The target is the large polyvalent protein associated domain-containing protein from Bacillota.

Target sequence: MPEKYLRVTMPDGCKWDVPAKVIAEDRAKYYAAADPDTTYEEEFEFTMGNDFELKDWSGNNMNWDEVKDYAEKAILPDPVIDWEEGWVDGEKEVIEK

Starting minibinder sequence: MTLEEALERLRRARREAAREGDRAEREGRLPFHEAREEALRRKAEELLASEEFRRLLERYGLDPEENPPYFNGHILYQKLARRAA

Computed backbone of the complex, before any changes:
Amino acid sequence: MPEKYLRVTMPDGCKWDVPAKVIAEDRAKYYAAADPDTTYEEEFEFTMGNDFELKDWSGNNMNWDEVKDYAEKAILPDPVIDWEEGWVDGEKEVIEK
Amino acid sequence: MTLEEALERLRRARREAAREGDRAEREGRLPFHEAREEALRRKAEELLASEEFRRLLERYGLDPEENPPYFNGHILYQKLARRAA
């Protein structure tokens, strides 16, 4: 079974993948401790099956320091470049070195 | 107030609390999680003071007085979100 990740795009354009289970474990720990009507396993499975809750919990209740050690920089294939279109339409600047 | 309206208010409260947490940490006032939890608690208390919201809770089988953690906006959100699903 493929593993689920939350992919974030950082301001420099790089993408980072955080395993969804890191987020679901954090959320499940919180609710299991705070709500006697639920269990860790119920909350873990609920979060893993709910993309909205993964995004919401991570963004609003976890900071980067809590996830950075698990984050993997996404290795993306090189973009396919239309060299002729890029040359024709690309912004150009005359510089001196 | 509809269930979806209540959920949206709670989602907004969670986002605003996270922004306050970030702000407080940047300004050196409180750590992120402490400021966020305090801000969310205040917003949840404001909602629980509303008769409209309390009637919504009763409509969905929740007692605003039974569980002290209802001051915690995360638990309040969770219980309502489960009923919307």

All structures and changes in binding described here are predictions, not measurements.

## Mutant 1: A18Q and F32K

The A18Q/F32K mutant is one to drop, as it is predicted to bind worse than the starting design. In the binder's first helix, A18 rests against target N60, while F32 in the second grazes target residues N60 to N63. The mutant has no reliable docked structure. Glutamine may crowd a space suited to alanine, or lysine may be a poor substitute for a flat ring.

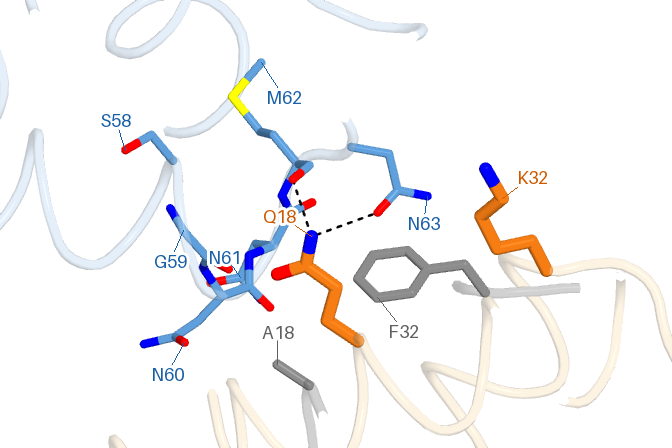
A18Q and F32K beside target N60 to N63, with old side chains in gray, new ones in orange and target residues in blue. Each close-up shows one of several predicted models, with close polar atoms joined by dashes; the text counts only contacts that most of the models share.

## Mutant 2: R14H, H33T, R36N and E37L

Should R14H, H33T, R36N and E37L be made, recognition of the target is expected to deteriorate. In the current lead, still the starting design, R14 forms a salt bridge with target D56. From the second helix, H33 and R36 hydrogen-bond to target E66 and N61 respectively, and E37 brushes target Y30. No dependable complex emerges, perhaps because the shorter side chains cannot reach these polar partners.

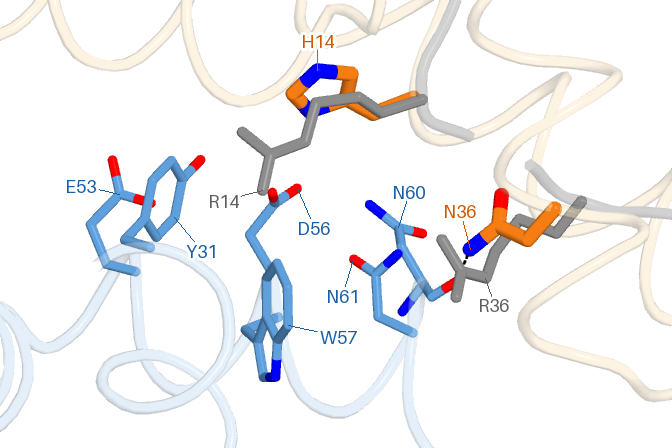
R14H and R36N near target D56, N60 and N61.

## Mutant 3: R14F, H33G, H74R and Y77I

The binder with R14F, H33G, H74R and Y77I is predicted to bind less avidly than the current lead. Besides altering the partners of target D56 and E66, these replacements reach the fourth helix. There H74 lies against target Y30, Y31 and W57 and hydrogen-bonds to target N61, while Y77 hydrogen-bonds to target E53. The mutant's placement is uncertain, so no single replacement can be blamed.

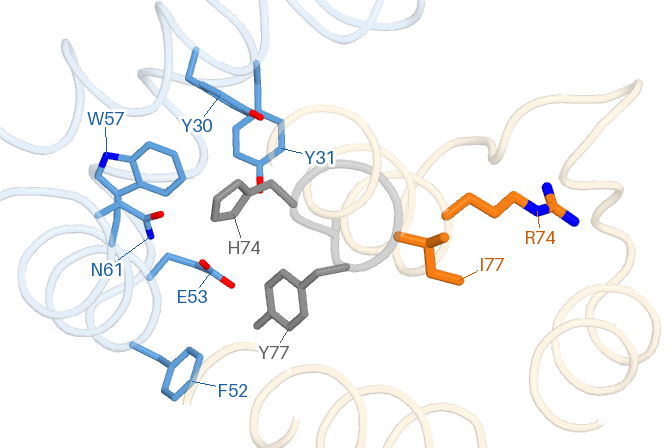
H74R and Y77I, overlaid on the earlier design's pose, near target Y30, Y31, E53 and W57.

## Mutant 4: R15S, H74I, Q78W and R82W

The computed outcome of R15S, H74I, Q78W and R82W is a loss of binding. Binder R15 only skims target N60, but in the fourth helix Q78 hydrogen-bonds to target R27 and E43, and R82 forms a salt bridge with that same glutamate. The mutant does not dock convincingly. Tryptophan cannot supply arginine's charge, and the bulky rings may not fit.

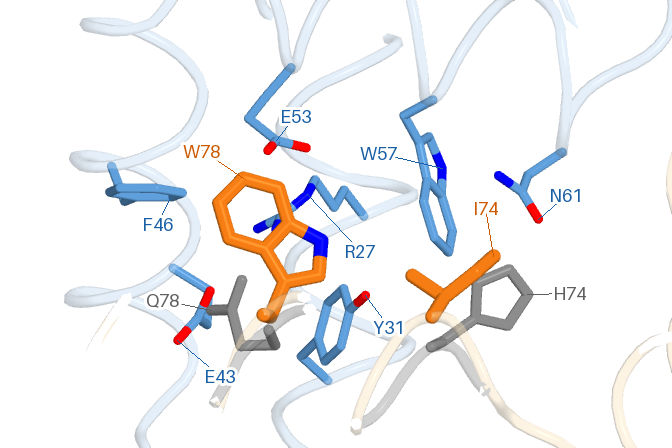
H74I and Q78W, overlaid on the earlier design's pose, near target R27, Y31, E43 and W57.

## Mutant 5: R36H and Y77S

Think of R36H with Y77S as a predicted downgrade to binding. Both replacements shorten a hydrogen-bonding side chain: binder R36 reaches target N61, and binder Y77 reaches target E53. No trustworthy complex is found. Serine keeps a hydroxyl group, but probably holds it too near the backbone to do tyrosine's job.

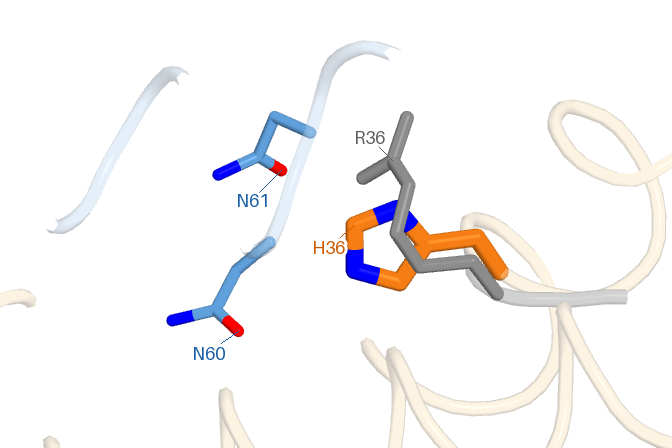
R36H, overlaid on the earlier design's pose, beside target N60 and N61.

## Mutant 6: E37I and Q78K

Relative to the current lead, E37I with Q78K makes a poorer binder in the prediction. Binder E37 has little contact to lose, whereas Q78 lies against target Y31 and bonds to target R27 and E43. The mutant's position on the target is unresolved. Lysine might suit the glutamate yet be repelled by the arginine, although E37I could also contribute.

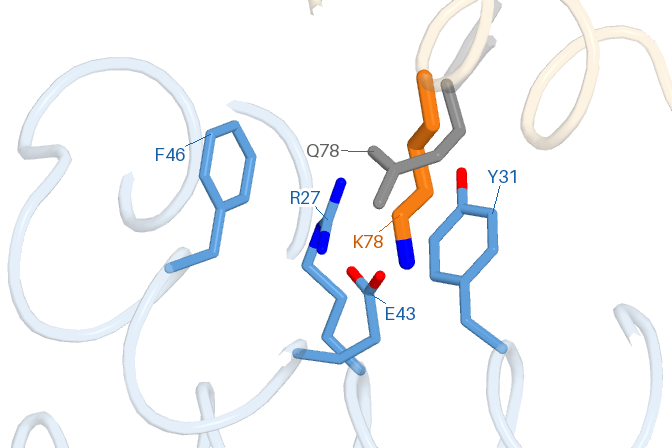
Q78K, overlaid on the earlier design's pose, among target R27, Y31, E43 and F46.

## Mutant 7: F32H and I75A

The F32H/I75A mutant is set aside, with weaker binding predicted. Binder I75, in the fourth helix, covers target Y31, A34 and D35, and alanine offers far less nonpolar surface. Histidine also makes the ring at binder position 32 more polar. Either could matter, but there is no reliable complex to examine.

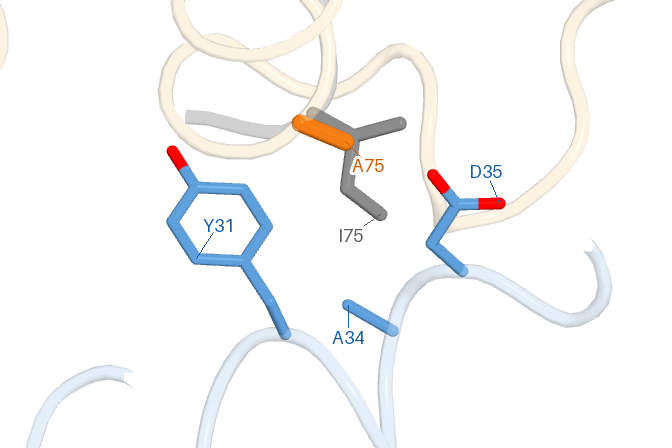
I75A beside target Y31, A34 and D35.

## Mutant 8: R11I, E25Q, L48A and H74V

Should R11I, E25Q, L48A and H74V be made, recognition of the target is expected to improve. Binder I11 packs against target F52 as arginine did, but without a charge. Binder V74 keeps histidine's packing against target Y30, Y31 and W57 and the backbone hydrogen bond to Y31, while giving up the bond to target N61. Binder position 48 makes no lasting contact before or after.

In the first helix, E25 had no steady partner, but Q25 hydrogen-bonds to target N63 and D65. An amide can donate a hydrogen bond to aspartate, which a glutamate would repel. Elsewhere, binder R14 takes over from R36 in bonding to target N61, and binder R82 gains a bond to target T38. The replacements share the credit, and all pass into the current lead.

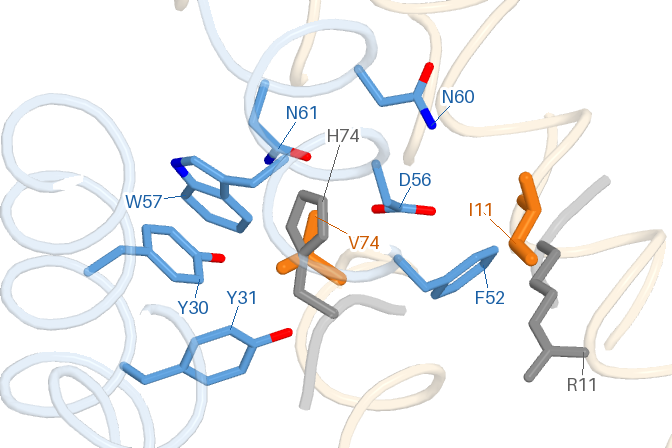
H74V and R11I against target Y30, Y31, F52 and W57.

## Mutant 9: Q78G

The binder with Q78G should, by prediction, bind far more avidly than the current lead. Glycine surrenders glutamine's hydrogen bonds to target R27 and E43 and its packing against target Y31. Instead, G78 makes a backbone hydrogen bond to Y31, and binder R82 comes to rest on target F46.

Glycine usually destabilizes a helix, but here the missing side chain probably lets the helix settle more snugly against the target. Side-chain hydrogen bonds can be worth less than a close fit. Q78G is carried forward.

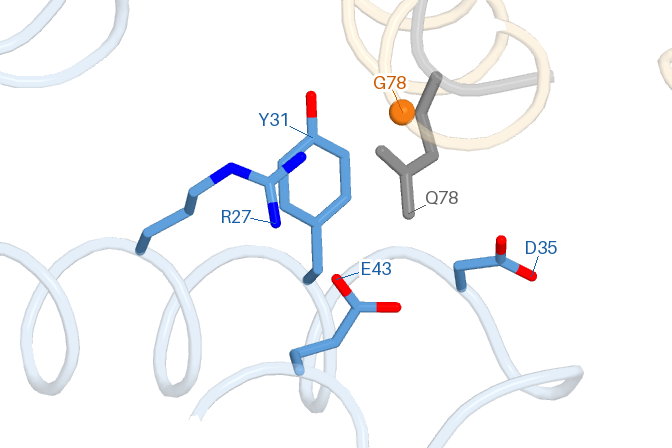
Q78G near target R27, Y31, D35 and E43.

## Mutant 10: Q25H and Y77N

The predicted outcome of Q25H and Y77N is a large loss of binding. In the current lead, Q25 bonds to target N63 and D65, and Y77 both bonds to target E53 and packs against E53 and D56. The mutant cannot be placed with confidence. Both new residues can form hydrogen bonds, so a mismatch of reach or shape is a plausible cause.

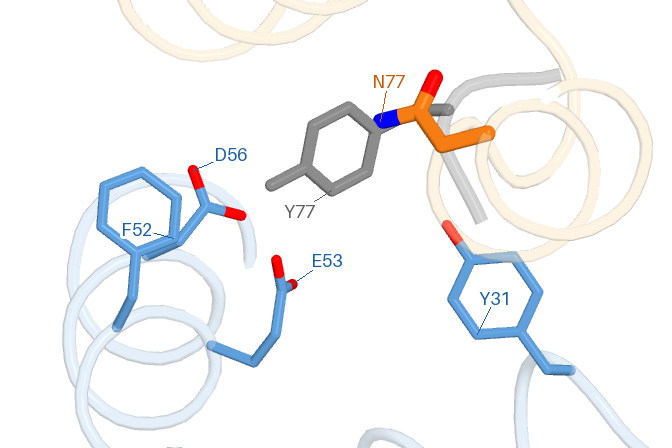
Y77N, overlaid on the earlier design's pose, near target F52, E53 and D56.

## Mutant 11: R19E

Think of R19E as a severe downgrade to predicted binding. Neither residue at this position in the binder's first helix makes steady contact with the target, so contacts do not explain the result. The target is rich in acidic residues, and reversing the charge may weaken long-range attraction or disturb the binder's own helix.

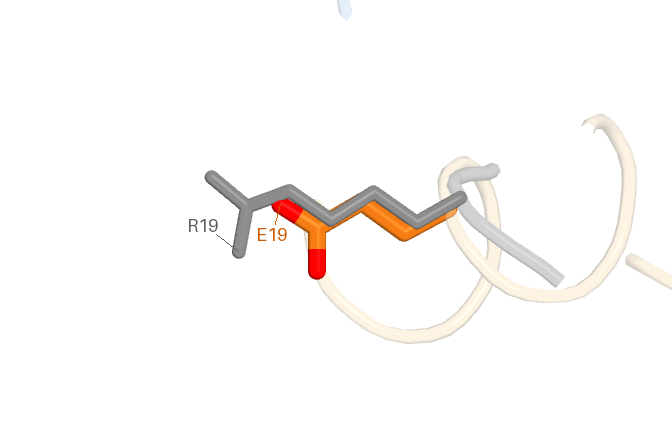
R19E, with no target residue close enough to be drawn.

## Mutant 12: D22N and F71T

Relative to the current lead, D22N with F71T makes a better binder in the prediction. In the first helix, D22 had no steady partner, whereas N22 hydrogen-bonds to target N63. As at position 25, an acid becomes an amide facing an acidic protein. In the binder's loop, F71T gives up packing against target A34, while neighboring N72 regains its hydrogen bond to target Y30. Neither replacement is tested alone, and both are retained.

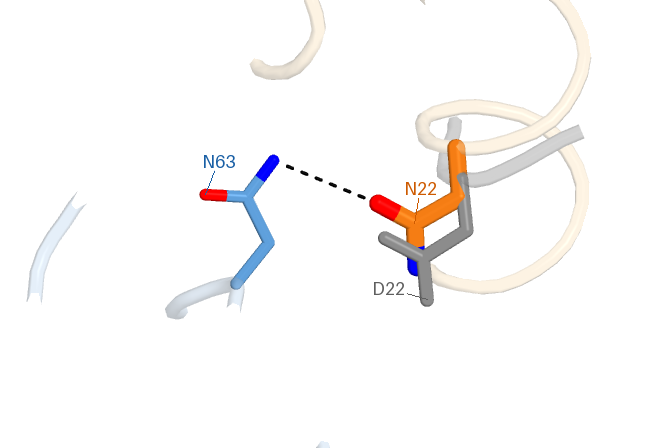
D22N beside target N63.

## Mutant 13: F32N

The F32N mutant is dropped, being predicted to bind far worse. Binder F32, which at first only grazed the target, now lies against its N61, M62 and N63. With asparagine there, no credible complex forms. This single replacement suggests that the site needs a broad nonpolar face despite its polar neighbors, in keeping with the earlier mutants carrying lysine or histidine.

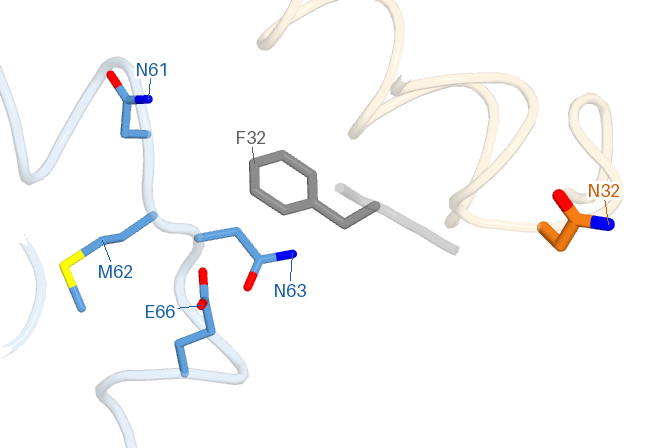
F32N, overlaid on the earlier design's pose, near target N61, M62, N63 and E66.

## Mutant 14: Q25N, N72T, I75V and Y77F

Should Q25N, N72T, I75V and Y77F be made, recognition is expected to deteriorate sharply. The shorter binder N25 loses target N63 and D65, and T72 no longer bonds to target Y30. Lacking a hydroxyl, binder F77 cannot bond to target E53 and only skims the surface. Binder V75 still packs against target A34 and adds D35.

Binder R14, R15 and N22 also lose their hydrogen bonds to target N61, N60 and N63, respectively. Individually conservative replacements thus appear to unravel a polar network when combined.

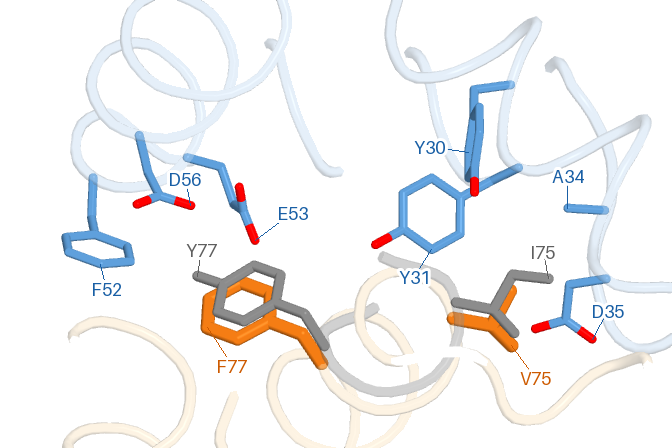
Y77F and I75V near target Y31, A34, D35 and E53.

## Mutant 15: G78A

The binder with G78A is predicted to bind less avidly than the current lead. The new methyl group packs against target Y31, but the backbone hydrogen bond to that residue disappears. Binder Y77 loses its packing against target E53 and D56, and binder K79 loses its salt bridge to target D35. Even the smallest added bulk seems to prop the helix away, supporting the idea that glycine allows a closer fit.

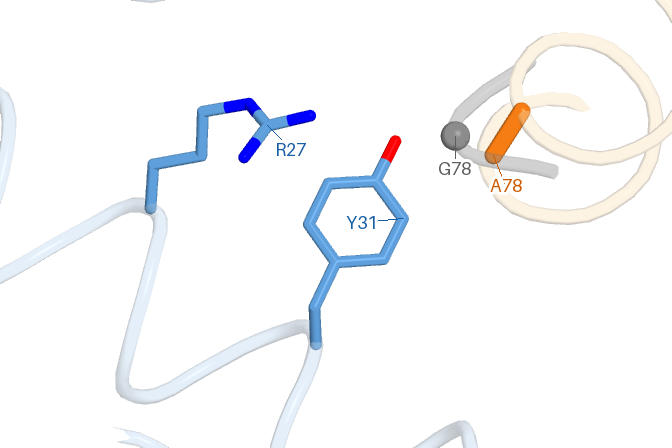
G78A beside target R27 and Y31.

## Mutant 16: Q25E, R36K, N72D and V74A

The computed outcome of Q25E, R36K, N72D and V74A is a steep loss of binding. Binder E25 puts a negative charge next to target D65, where glutamine made a hydrogen bond. Binder A74 retains target Y30 and the backbone bond to Y31, but loses valine's packing against Y31, W57 and N61.

Binder D72 still bonds to target Y30, and K36 gains packing against target N61, while R15 and N22 lose their bonds to target N60 and N63. Repulsion and an underfilled aromatic patch are the likeliest causes, though neither is isolated.

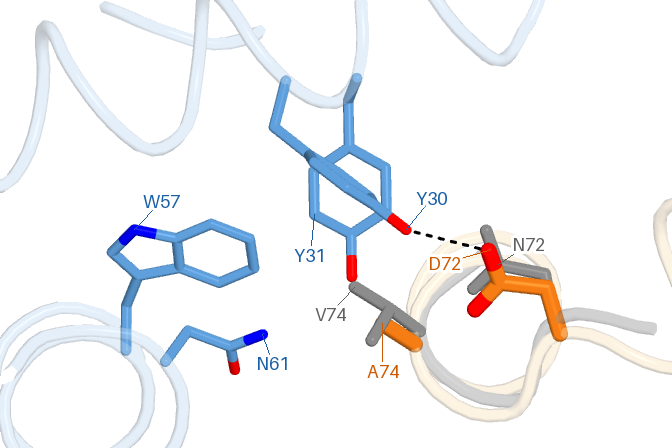
V74A and N72D near target Y30, Y31, W57 and N61.

## Mutant 17: H33Y and I75M

Think of H33Y with I75M as a major downgrade in predicted binding. Binder H33 packs against and hydrogen-bonds to target E66, whereas Y33 merely brushes target Y30. Binder M75 extends isoleucine's contact with target A34 to Y31 and D35.

Elsewhere, binder F32 meets target E66, R36 bonds to the backbone of target N61 and E37 bonds to target Y30, while Y77 loses target D56. These added contacts do not rescue the mutant. The lost histidine bond may matter more, but methionine's part cannot be separated.

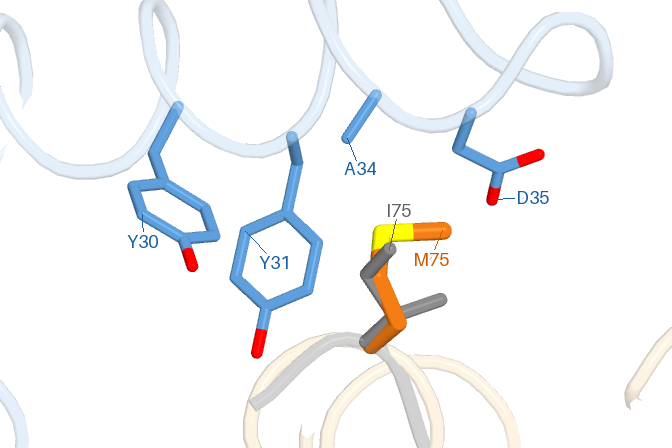
I75M near target Y30, Y31, A34 and D35.

## What the target asks of a binder

The best design is mutant 12, which carries R11I, D22N, E25Q, L48A, F71T, H74V and Q78G. Its modelled interface is confident, and it is predicted to bind far better than the starting design.

Final sequence: MTLEEALERLIRARREAAREGNRAQREGRLPFHEAREEALRRKAEELAASEEFRRLLERYGLDPEENPPYTNGVILYGKLARRAA

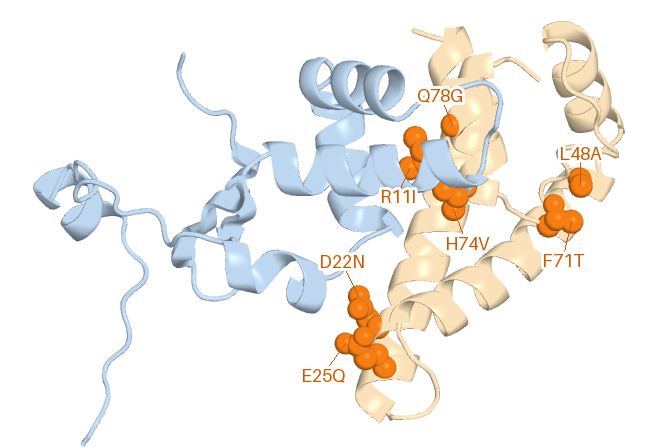
The final complex, with the target in pale blue, the binder in pale orange and side chains that differ from the start as orange spheres.

The predictions favor a fourth helix that fits closely against the target's aromatic patch of Y30, Y31 and W57, with compact, nonpolar V74 and no side chain at position 78. Around this center, binder Y77 offers a hydroxyl to target E53, N72 bonds to target Y30 and I75 covers target A34. Binder I11 meets target F52, and the ring of F32 lies across target N61 to N63.

The target's acidic residues are matched by positive charges or hydrogen-bond donors: binder R14 for D56, K79 for D35 and D37, R82 for E43 and H33 for E66. Neutral amides at binder positions 22 and 25 suit target N63 and D65.

The clearest warnings, from single replacements, are against adding even a methyl group at position 78, trading F32 for a small polar residue, and reversing the charge of R19. With less certainty, the combined mutants argue against an acid at position 25, shrinking V74 to alanine, and removing the hydrogen-bonding groups of H33 or Y77.